# Designing a minibinder for a diphthamide synthase domain-containing protein

The starting design is an 82-residue helical minibinder for which the model finds no convincing position on its target, a diphthamide synthase domain-containing protein from Bacillales. All structures and binding outcomes here are computed, not measured.

Target: MDRKKTKVAISWSGGKDGCLALYRTLKNEKEVVCLVSMVSEKYERNHAHGLRLEIVKQQAKALDIPLVMVNSGDDYEQALIQELMKLNEEKGVEEIVFGSLYAEEDRKWNEEVATKAGLKPSFPVWISEGESSQLLKEFITLGFSAVICRASAKVFDPSWASKMLDWEFYKDIHHIKGCCVMGEAGEYHTFVLDGPIFSQKIHLVKSGVVLNSGLWSLDIEDCQLLEKKGEMD

Starting binder: MNKLLLELMMDRLKEQFGGNGNPGFIKEFKELLRNFDPSLFEEQLKVLEERAKRHKLSDEQIEEYKEFFRDFQFMYAASMMK

Each round changes the binder and compares the result with the current lead, initially the starting design.

Round 1. With phenylalanine in place of Met81, the design is far more likely to bind, by the model, and becomes the lead. The binder now takes a definite pose, with this ring, on its C-terminal tail, against target Ser11, Val36, Met38, Tyr76, Leu80, Phe98 and Trp109. That largely hydrophobic pocket probably gives it an anchor.

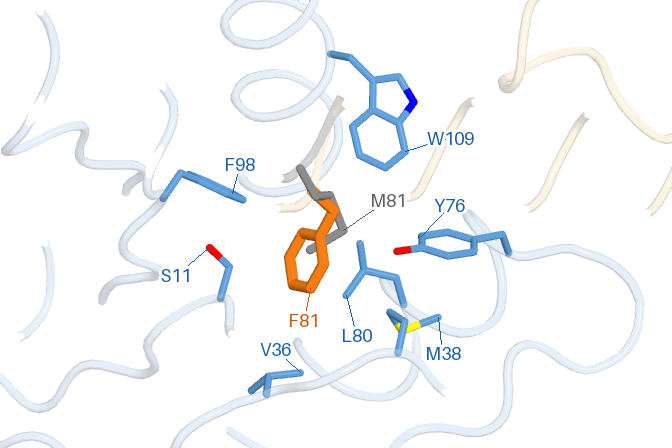
Phenylalanine in place of Met81 near target Met38, Tyr76, Phe98 and Trp109, with the old side chain gray, the new one orange and target residues blue. In every panel, a dashed line is a polar contact in that particular model; the text follows the consensus of the predictions, so the two can differ.

Round 2. Leucine in place of Pro38 gives what is expected to be a stronger binder, and is kept. The loop proline only grazes target Glu77 and Trp109, whereas leucine rests against the tryptophan. Covering that ring plausibly outweighs the lost contact between binder Ala78 and target Ala48.

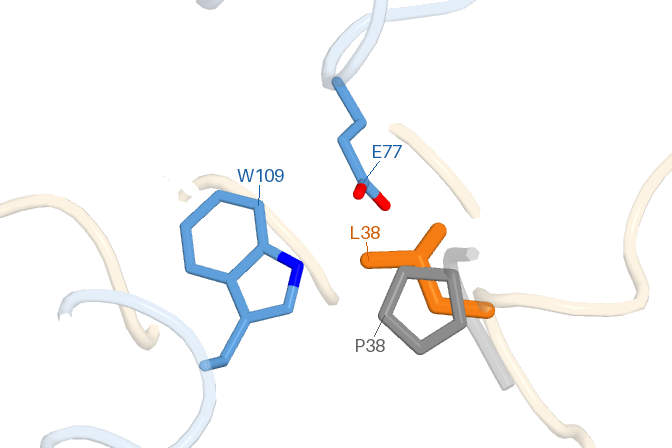
Leucine in place of Pro38, with target Glu77 and Trp109.

Round 3. Arginine in place of Tyr76, in helix 4, makes binding far less likely, by the model, and is dropped. A hydrogen bond to target Glu105 becomes salt bridges to Glu105 and Asp106, which looks attractive. However, binder Gln73 loses its hydrogen bonds to the backbone of target Asp74 and Tyr76, and Phe81 loses touch with that tyrosine. The cost may lie in this shifted seating.

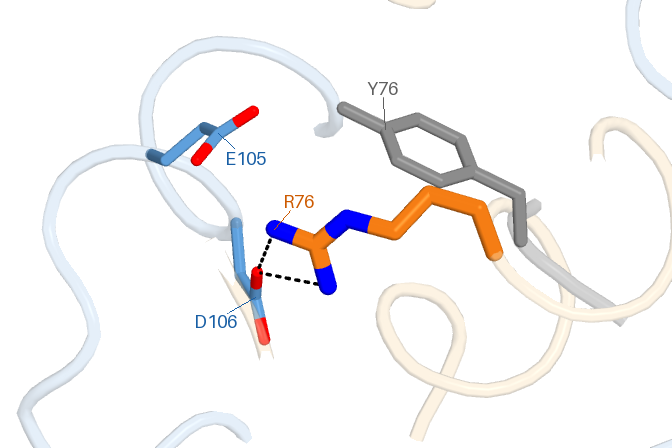
Arginine in place of Tyr76, with target Glu105 and Asp106.

Round 4. Glycine in place of Ala77, aspartate in place of Ser79 and methionine in place of Phe81 yield a much weaker predicted binder, so the lead stands. No reliable pose remains. Undoing round 1 is an obvious suspect, but glycine may also loosen helix 4 where alanine meets target Tyr76 and Trp109, and the new aspartate could repel target Asp106.

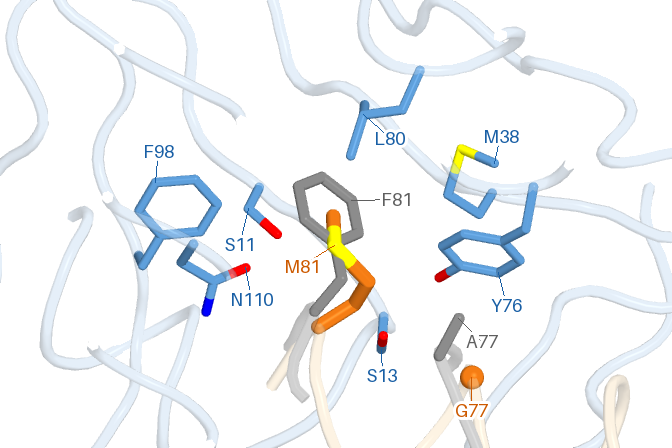
Methionine in place of Phe81 and glycine in place of Ala77, with target Met38, Tyr76, Leu80 and Phe98.

Round 5. Glutamate in place of Asp71 leaves the design about as likely to bind, by the model, and is not adopted. This helix 4 aspartate only brushes target Tyr43, and glutamate keeps the charge without finding a lasting partner.

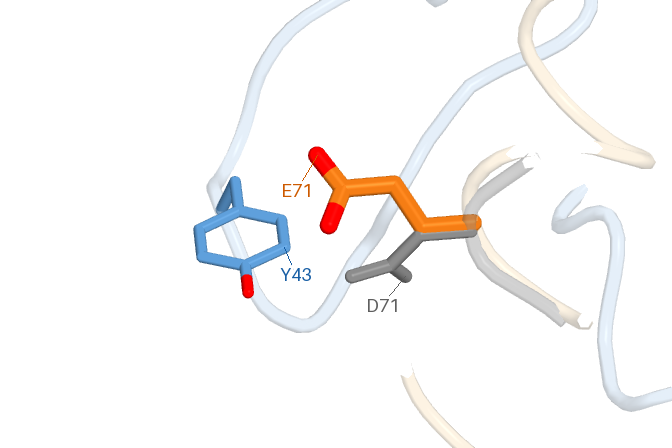
Glutamate in place of Asp71, with target Tyr43.

Round 6. With histidine in place of Arg12, in helix 1, expected binding is essentially unchanged, as is the lead. Both residues lie against target Ser213. Histidine adds hydrogen bonds to its side chain and backbone, but these may merely replace bonds to water.

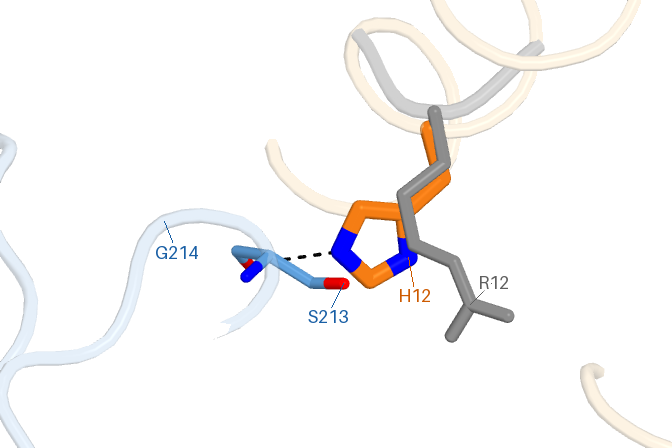
Histidine in place of Arg12, with target Ser213 and Gly214.

Round 7. Phenylalanine in place of Leu8 is expected to bind about equally well, and is set aside. Packing from this helix 1 position shifts from target Gly214 and Leu215 to Ser213 and Leu215, while binder Met1 loses its backbone hydrogen bond to target Glu105. Extra hydrophobic bulk seems to buy nothing.

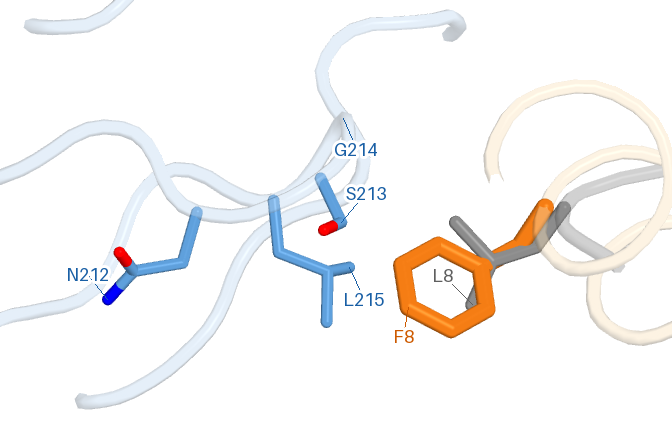
Phenylalanine in place of Leu8, with target Ser213, Gly214 and Leu215.

Round 8. Leucine in place of Asp71 is expected to make a far weaker binder, and is discarded. The contacts do not explain it: leucine has no steady partner, and the design even gains contacts with target Ser213 and Ala48. Since glutamate is tolerated, this position may need an acidic or at least polar side chain.

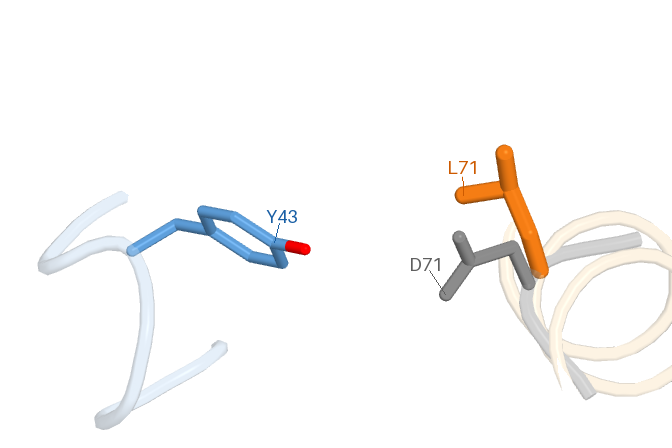
Leucine in place of Asp71, with target Tyr43.

Round 9. Aspartate in place of Glu7, glutamine in place of Glu42 and arginine in place of Tyr76 make a design more likely to bind, by the model, and all three carry forward. Residue 7 still leans on target Lys154. In helix 3, glutamine turns a like-charge encounter with target Asp75 into a hydrogen bond. Arg76 again pairs with target Glu105 and Asp106, but this time binder Gln73 keeps its bonds to the target backbone. Given round 3, the arginine evidently depends on its company. Relieving the repulsion is a plausible contribution, though it is not tested alone.

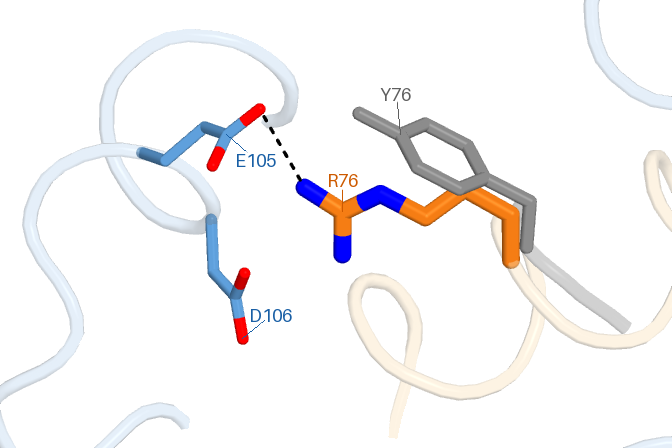
Arginine in place of Tyr76, with target Glu105 and Asp106.

Round 10. Tyrosine in place of Asp11 lowers the modelled likelihood of binding, and the current lead holds. This helix 1 residue gives up a salt bridge with target Lys154 to lie against Ser213. Binder Asp7 takes over the lysine, apparently without making up the loss, and contacts with target Glu105, Ala185 and Asp74 also go.

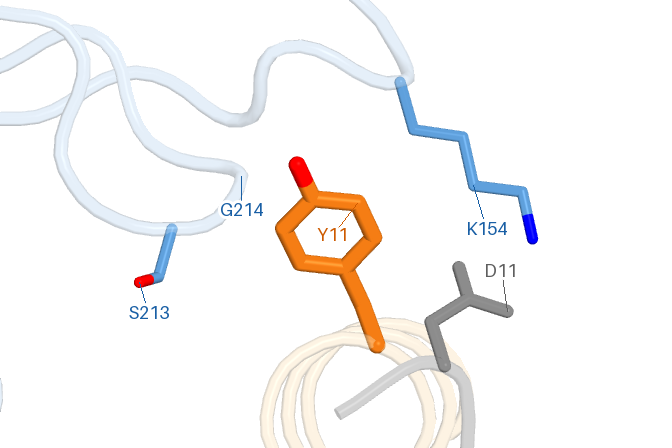
Tyrosine in place of Asp11, with target Lys154, Ser213 and Gly214.

Round 11. With leucine in place of Met80 and tyrosine in place of Phe81, the binder is expected to be much weaker, and neither is kept. Leucine preserves packing on target Asp106 and Trp109, but its backbone lacks the bond to Asn110. Tyrosine hydrogen-bonds to target His49 and Asn110 while losing Val36, Met38, Leu80 and Trp109. Its hydroxyl may be unwelcome deep in the pocket, although the two changes cannot be separated.

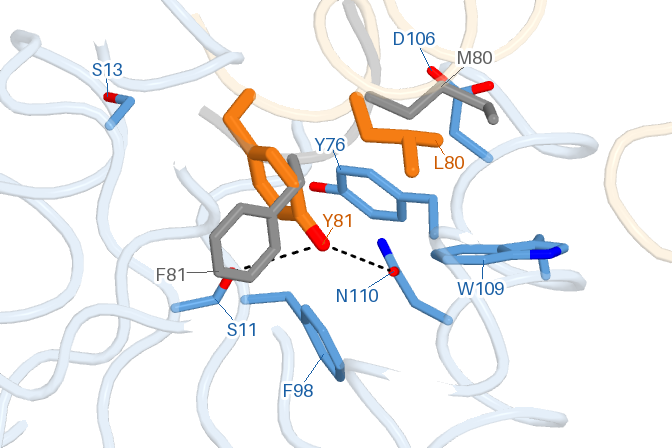
Tyrosine in place of Phe81 and leucine in place of Met80 near target Tyr76, Phe98, Trp109 and Asn110, with the old binder laid onto the new pose.

Round 12. Aspartate in place of Phe41 and glutamate in place of Lys82 leave the design far less likely to bind, by the model, and both are dropped. Residue 41 loses a marginal contact with target Asp74 and Asp75. The terminal residue trades salt bridges with target Asp17 and Glu184 for contacts with Ser13, His49 and Gly99. Both changes bring negative charge toward acidic surfaces, so either could be responsible.

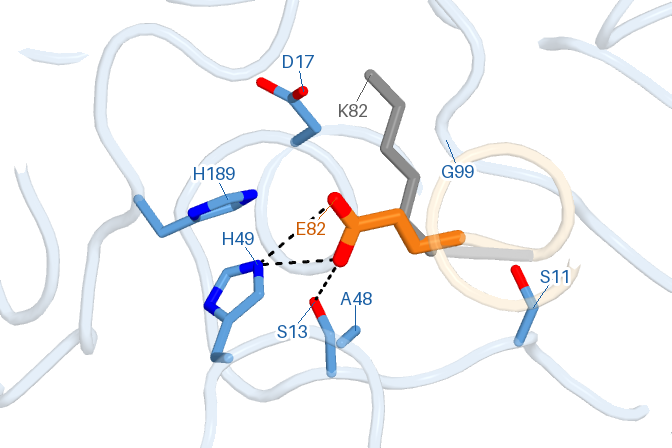
Glutamate in place of Lys82, with target Ser13, Asp17, His49 and Gly99.

Round 13. Histidine in place of Leu4, tyrosine in place of Ser39 and tyrosine in place of Phe74 give a far weaker predicted binder, which is not pursued. Tyr39 reaches target Trp109 and Glu112, and Tyr74 retains packing on target His47, Ser72 and Tyr76 while adding a hydrogen bond to the Gly73 backbone. Residue 4, however, abandons target Lys154, Val155 and Glu187 for Ser152. That loss might outweigh the gains, but no single change can be blamed.

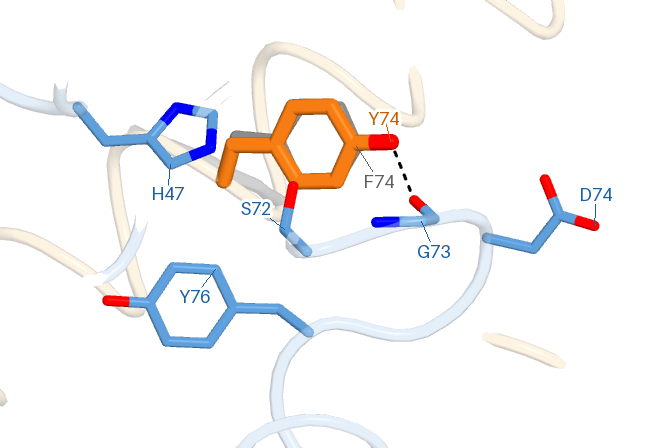
Tyrosine in place of Phe74, with target His47, Ser72, Gly73 and Tyr76.

Round 14. Glutamine in place of Met1 makes no real difference to predicted binding, so the current lead stays. The backbone bond to target Glu105 disappears, along with binder Asn2's contacts with target Ala185. The N-terminal tip appears to contribute little.

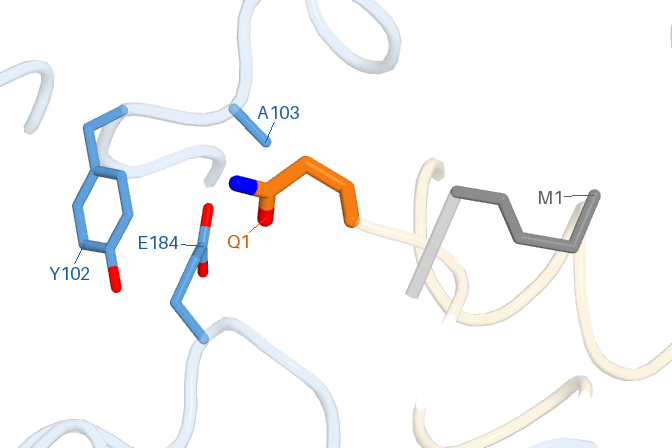
Glutamine in place of Met1 near target Tyr102, Ala103 and Glu184, with the old binder laid onto the new pose.

Round 15. With arginine in place of Leu8 and valine in place of Phe81, the design is expected to be a stronger binder and takes the lead. Arginine keeps the packing on target Gly214 and Leu215 and adds a hydrogen bond to the Ser213 backbone. Valine leaves the ring's pocket for target Trp12, Ser13 and Ala48. Binder Lys82 loses its salt bridge to target Asp17, but its backbone now bonds to Ser13 and Asp17. The smaller residue may let the tail settle differently, though credit belongs to the pair.

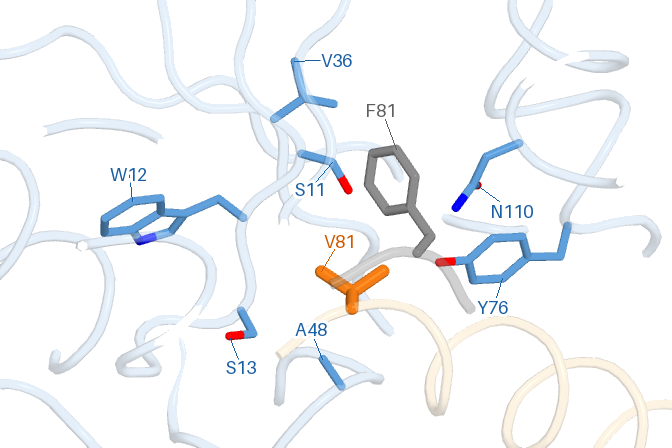
Valine in place of Phe81, with target Trp12, Ser13 and Ala48.

The round 15 design is the best overall, with a confidently modelled interface, and is far more likely to bind than the start, by the model. It carries the new Asp7, Arg8, Leu38, Gln42, Arg76 and Val81.

Final binder: MNKLLLDRMMDRLKEQFGGNGNPGFIKEFKELLRNFDLSLFQEQLKVLEERAKRHKLSDEQIEEYKEFFRDFQFMRAASMVK

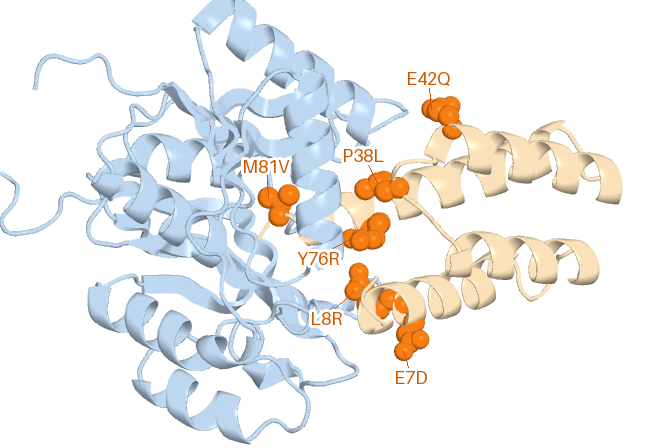
The final complex, with the target pale blue, the binder pale orange and side chains that differ from the start as orange spheres.

The predictions favor an interface carried by helix 4 and its tail, supported by helix 1. At binder position 81 they favor a hydrophobic residue, either phenylalanine in the pocket by target Phe98 or, alongside Arg8, valine by target Trp12. Leu38 and Met80 cover target Trp109, while Phe74 and Ala77 meet target Tyr76. The acidic target surface is matched by Arg70 at Asp74, neutral Gln42 at Asp75 and Lys82 at Glu184, with Gln73 bonding to the target backbone. Binder Arg76 suits target Glu105 and Asp106, but is favored only together with Asp7 and Gln42. Target Lys154 calls for binder Leu4 and an acid at position 11, and target Lys42 pairs with binder Glu67.

The predictions argue against leucine at binder position 71, tyrosine at 11 and methionine at 81. Less certainly, since these come with other changes, they disfavor tyrosine at 81, histidine at 4, glycine at 77 and new acids facing the target's own.